The binder covers a patch of a STAS/SEC14 domain-containing protein from Bacteroidota where a strand and its adjoining loop lie beside a helical surface. The strand and loop offer backbone groups for hydrogen bonding, while the helical surface presents a proline and an isoleucine between two lysines.

Target sequence: MLQLLEFTSDNIIATKADSQLKAGDYEKLHPIIHNILTKGKKVRWYLEIASFEQWSDDQFLQCISHSDDFEKICCVGANEDDKRIISLLQPFKNAQIRFYSIENKGNAMAWIKDT

Starting minibinder, 70 residues: QPLPFSERLRFFHVPLSPRDRRLIERYYRRHLARYEVMIIDEGVYVFEGDKDVYYGPLDEFLARVRAAAQ

Here is the predicted structure of the unmutated complex.
Amino acid sequence: MLQLLEFTSDNIIATKADSQLKAGDYEKLHPIIHNILTKGKKVRWYLEIASFEQWSDDQFLQCISHSDDFEKICCVGANEDDKRIISLLQPFKNAQIRFYSIENKGNAMAWIKDT
Amino acid sequence: QPLPFSERLRFFHVPLSPRDRRLIERYYRRHLARYEVMIIDEGVYVFEGDKDVYYGPLDEFLARVRAAAQ
């Protein structure tokens, strides 16, 4: 499940993912992404990862759209060596991508807001 | 697991008067309770499960909510 976090605003979509990420979870972001793009802005995505134990990303990846319109992505609570997260983020070719531990999520929030 | 009521109607950076917020909450309970509703900045997003069923401007939504309260 992908939960929208309360600091979502402007061109920032802030989400928290649990171990059961589904295809419909990304589709729920589509109208929010579309609204950002109609304002002439690129998307920034804060993705907090709560658990990987039952993470299946194959159906989720099939629903990814607008990946070229993302400019910044931070992944919080996962490291850059996790092959599942690397695979998830592969389509986002134009984005700057950073990884933060959960203890450093304040730094992630600052970076995603930074110009 | 179904989300709690507070998570089915959510406000993100929306400057609303206490009266308008109470009117939206009452309108939600009476008319939109089967949906998840998110109000983000100036936009209203309504979902049935994972499908979006509505997107529209906050000022138009507020006009509808206020009219329903009369």

All structures and changes in binding described here come from computation, not measurement. Each variant is built on the best design so far, and its swaps are carried forward only where stated.

## Variant 1

F12L and H13N alter neighbouring binder residues. Phe12 rests against target Leu4, Leu5, Glu6 and Thr8, while His13 touches Ser9 and hydrogen-bonds to the Glu6 backbone. The binder bearing both is predicted to stick far worse than the starting design. No reliable pose emerges; leucine may be too small to cover the ring's footprint.

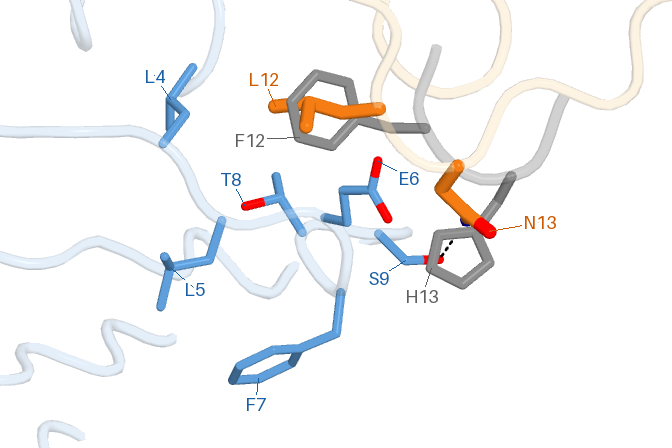
F12L and H13N beside target Leu4 through Ser9, with old side chains gray, new ones orange and target residues blue. In every panel, a dashed line is a polar contact in that particular model; the description keeps to bonds found in a majority of the models.

## Variant 2

R10P replaces a strand arginine that hydrogen-bonds to the target's Leu4 backbone, and E42D shortens a glutamate paired with target Lys39. Under these swaps, predicted affinity hardly moves, and neither is kept. Asp42 preserves the salt bridge. Pro10 makes no lasting contact and binder Ile40 leaves target Ile32, losses that seem tolerable here.

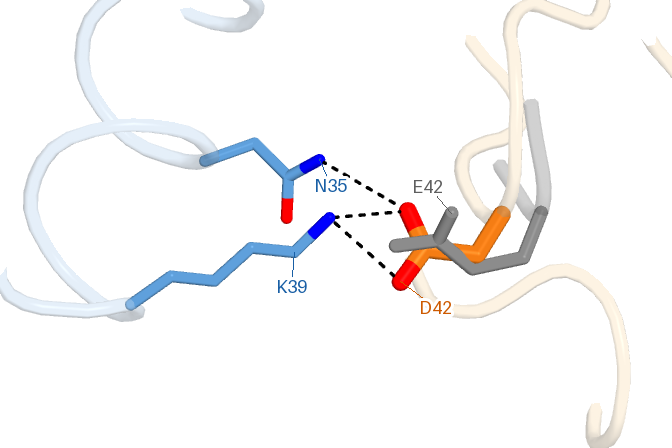
E42D with target Asn35 and Lys39.

## Variant 3

P2A and G43I change a loop proline and a strand glycine, neither in steady contact with the target. The variant is expected to bind far more tightly than the starting design, and both swaps carry forward. Ala2 remains unengaged, but Ile43 lies against target Asn35, which loses its hydrogen bond to binder Tyr45. Filling the space beside glycine plausibly helps, though neither swap is tested alone.

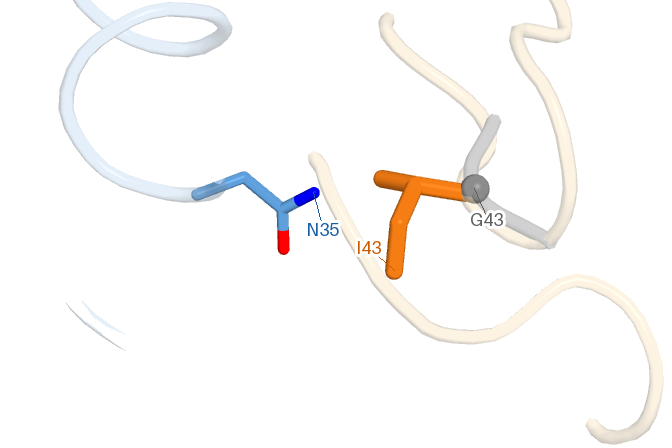
G43I with target Asn35.

## Variant 4

D41N and E42L neutralize two binder loop acids. Asp41 hydrogen-bonds to target Ser9 and the Asp10 backbone, and Glu42 pairs with target Lys39. The variant binds far worse, by prediction, and cannot be placed with confidence. The loop probably needs negative charge near the lysine.

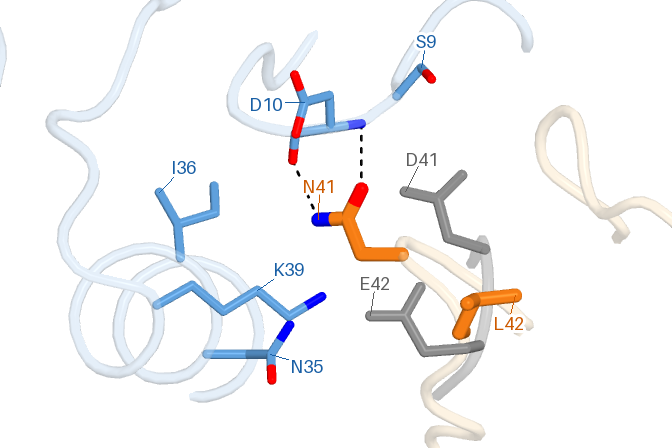
D41N and E42L with target Ser9, Asp10 and Lys39.

## Variant 5

H13N replaces the histidine contacting target Glu6 and Ser9, and E36K reverses a charge paired with target Lys28. Together they render the binder far less potent at binding in the model. Asn13 hydrogen-bonds to Ser9, Lys36 only grazes Lys28, and binder Phe12 loses target Thr8. Trading a salt bridge for like charges is a likely cost.

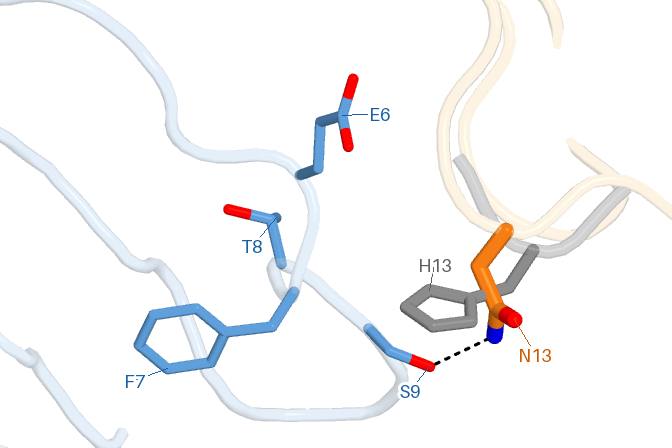
H13N with target Glu6 through Ser9.

## Variant 6

R10Q changes the arginine bonded to the target's Leu4 backbone, and F47E replaces a ring lying on target Lys28 and Pro31. This binder is predicted to stick far worse than the best design so far. Its pose is uncertain, but a carboxylate seems ill suited to covering proline.

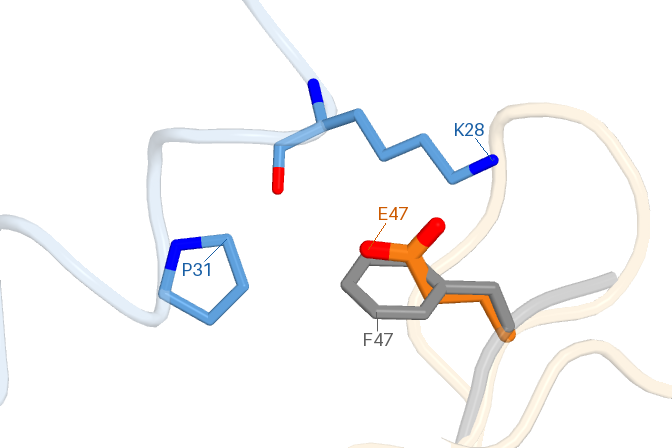
F47E laid onto the earlier design's pose, with target Lys28 and Pro31.

## Variant 7

E36D shortens the acid paired with target Lys28, while F47Q exchanges the ring over Lys28 and Pro31 for an amide. Computed affinity moves sharply downward, with no dependable pose. Shorter reach and lost nonpolar surface may both contribute.

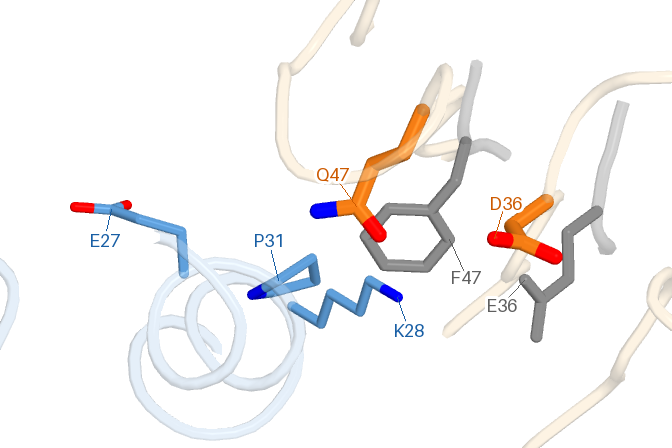
F47Q and E36D with target Glu27, Lys28 and Pro31.

## Variant 8

F47D and D52W change two binder residues touching target Pro31, the first also touching Lys28. The variant should, by computation, bind far less tightly. No clear binding mode appears, suggesting that a ring at 52 cannot stand in for one at 47.

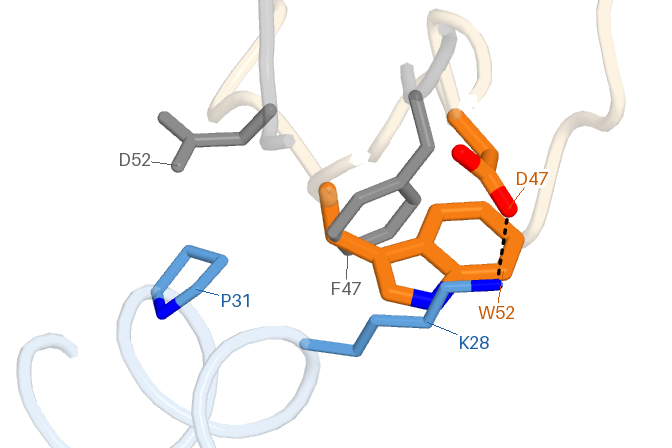
F47D and D52W with target Lys28 and Pro31.

## Variant 9

H13V removes the histidine beside target Glu6 and Ser9, and I40F enlarges a residue nestled against target Thr8 and Ile32. The variant binds far worse, according to the model, and its placement is unresolved. Phenylalanine may crowd the site, and valine offers the target loop no polar group.

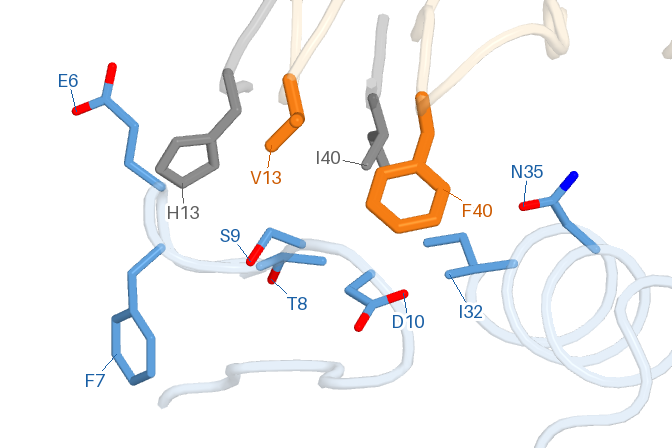
I40F and H13V with target Glu6 through Asp10, Ile32 and Asn35.

## Variant 10

Q1Y changes the binder's unengaged first residue, and H13Y enlarges the one contacting target Glu6 and Ser9. The pair renders predicted binding far weaker. Tyr1 stays free, while Tyr13 leans on target Glu6 and Phe7 without the backbone bond or Ser9 contact. The larger ring may fit this loop poorly.

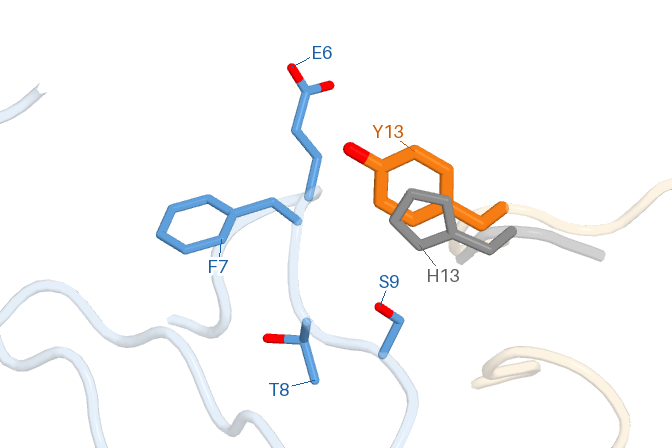
H13Y with target Glu6 through Ser9.

## Variant 11

I40M and Y45V alter the binder's nonpolar centre, where Ile40 meets target Thr8 and Ile32, and Tyr45 covers target Pro31 and Ile32. The resulting binder is expected to stick far worse. Met40 keeps only Ile32, Valine 45 only Pro31, and several surrounding contacts rearrange. Neither replacement seems shaped to span two target residues.

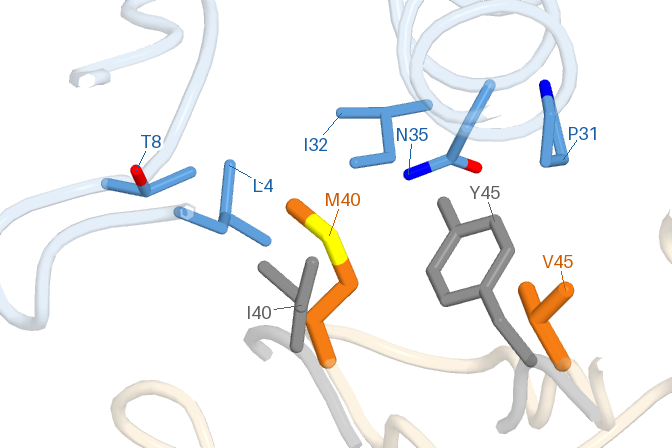
I40M and Y45V with target Thr8, Pro31 and Ile32.

## Variant 12

Y45L replaces the ring over target Pro31 and Ile32, and K51R changes a lysine that just brushes target Glu27. Under these swaps, modelled affinity falls steeply. No trustworthy pose results; losing the central ring seems likelier to matter than the conservative change at the rim.

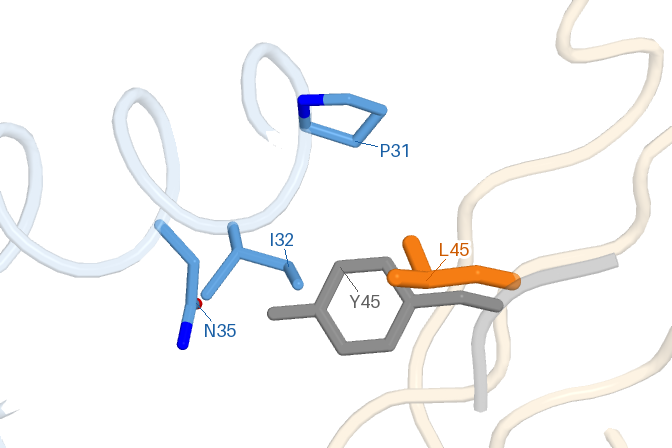
Y45L with target Pro31, Ile32 and Asn35.

## Variant 13

H13N and E42D shrink the residue contacting target Glu6 and Ser9 and the acid paired with target Lys39. The variant is predicted to bind more tightly than the best design so far, and both swaps are kept. Asn13 touches Ser9 and Asp42 holds the salt bridge. However, the Glu6 backbone bond disappears, binder Phe12 loses target Thr8, and binder Asp41 loses its hydrogen bond to Ser9. The contacts do not explain the gain.

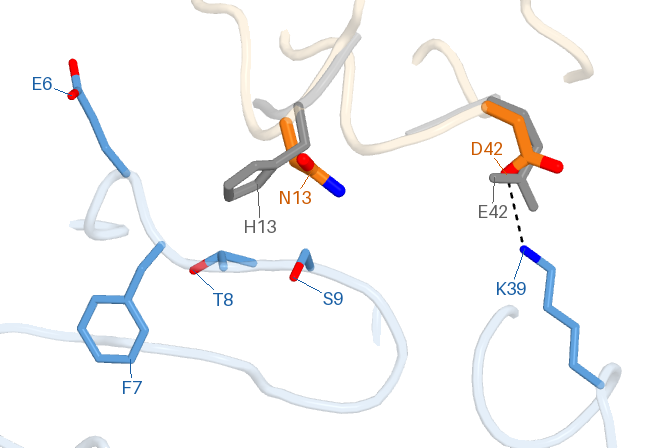
H13N and E42D with target Glu6 through Ser9 and Lys39.

## Variant 14

Y45D and F47M replace both binder rings spanning target Lys28, Pro31 and Ile32. The variant binds far worse, in the prediction, and settles into no convincing pose. Burying aspartate against nonpolar residues is probably costly, and methionine lacks a flat face.

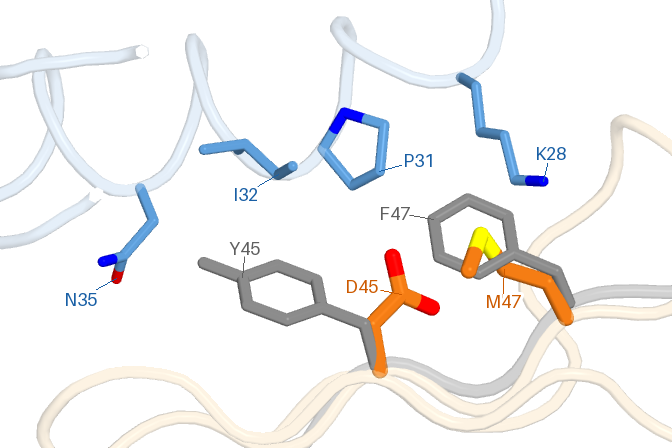
Y45D and F47M laid onto the earlier design's pose, with target Lys28, Pro31 and Ile32.

## Variant 15

F47Y adds a hydroxyl to the ring on target Lys28 and Pro31, and D52S removes a charge beside Pro31. The swaps render the binder more potent in predicted binding, and both carry forward. Tyr47 retains the packing and hydrogen-bonds to the Lys28 backbone, Ser52 still touches Pro31, and binder Phe12 regains target Thr8. The added bond and a neutral neighbour for proline may each help.

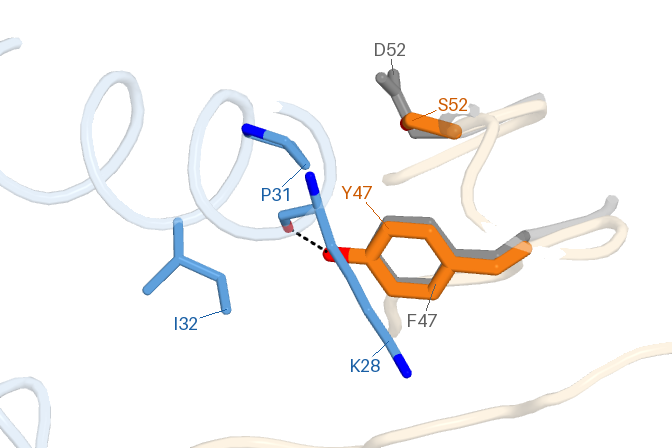
F47Y and D52S with target Lys28, Pro31 and Ile32.

## Variant 16

E36A removes the acid paired with target Lys28, and Y45L replaces the ring on target Pro31 and Ile32. The binder bearing them is computed to stick far worse. Leu45 reaches both partners, but Ala36 has none, and binder Ser52 leaves Pro31. The missing salt bridge and smaller packing surface may share the cost.

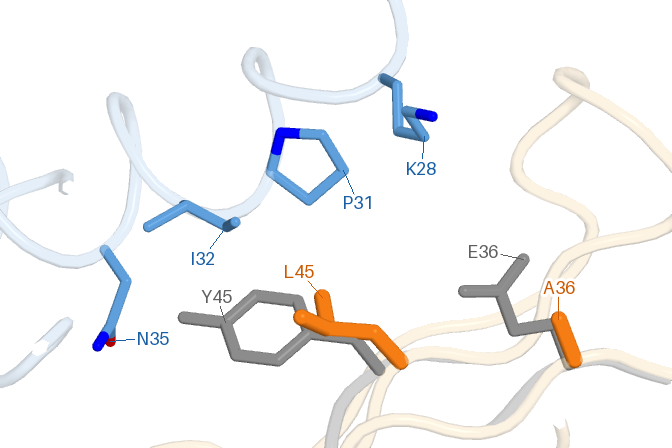
Y45L and E36A with target Lys28, Pro31 and Ile32.

## Variant 17

F12H replaces the ring against target Leu4, Leu5, Glu6 and Thr8, and Y45H the one against Pro31 and Ile32. Predicted affinity moves far downward. His12 contacts only Glu6, bonding to its backbone. His45 keeps its partners, but binder Tyr47 and Ser52 lose Pro31. Smaller, more polar rings appear to cover these patches poorly.

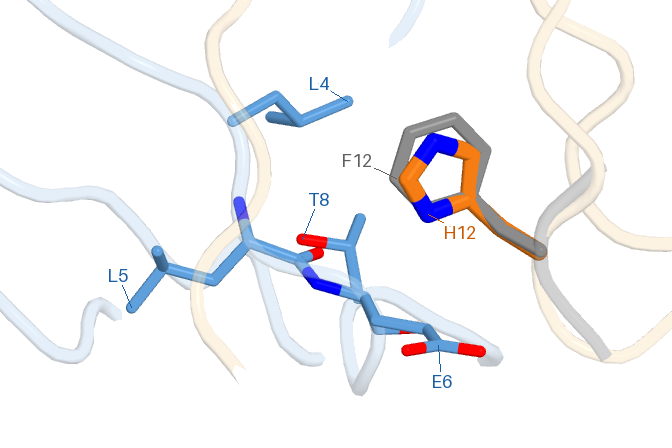
F12H with target Leu4, Leu5, Glu6 and Thr8.

## Variant 18

E36G deletes the side chain paired with target Lys28, and Y45E puts an acid in place of the ring on target Pro31 and Ile32. The variant is expected to bind far less tightly, and its position is undetermined. It probably loses a useful charge while adding one where burial is unfavorable.

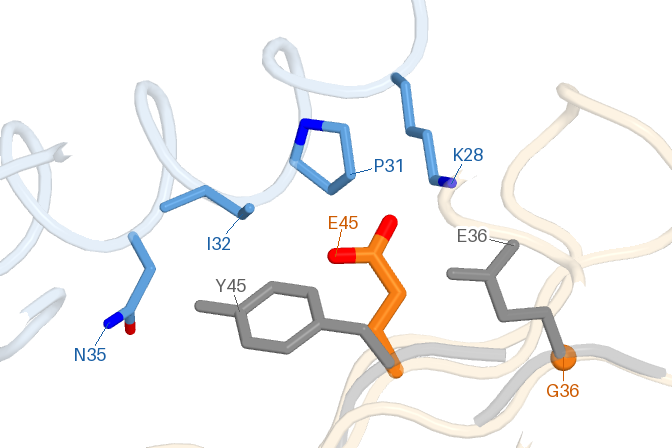
Y45E and E36G laid onto the earlier design's pose, with target Lys28, Pro31 and Ile32.

## What the target wants

The best design overall is variant 15, which carries P2A, H13N, E42D, G43I, F47Y and D52S and is predicted to bind far better than the start.

Its sequence: QALPFSERLRFFNVPLSPRDRRLIERYYRRHLARYEVMIIDDIVYVYEGDKSVYYGPLDEFLARVRAAAQ

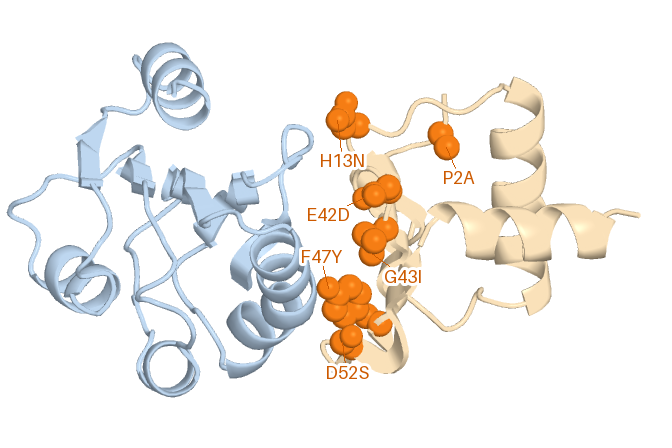
The whole final complex, target pale blue and binder pale orange, with side chains that differ from the start as orange spheres.

Because the swaps come in pairs, preferences at single positions are inferences. The predictions favor three aromatic binder residues: Phe12 on the target's strand and loop, Tyr45 over Pro31 and Ile32, and Tyr47 over Lys28 and Pro31. Binder Ile40 and Ile43 extend this packing to target Thr8, Ile32 and Asn35.

Around that centre, they favor binder acids at 36 and 42 facing target Lys28 and Lys39, Asp41 against the target loop, and compact, neutral polar residues at 13 and 52. They disfavor shrinking the rings or replacing them with acids, removing the flanking negative charges, and placing a bulky aromatic side chain at 13 or 40.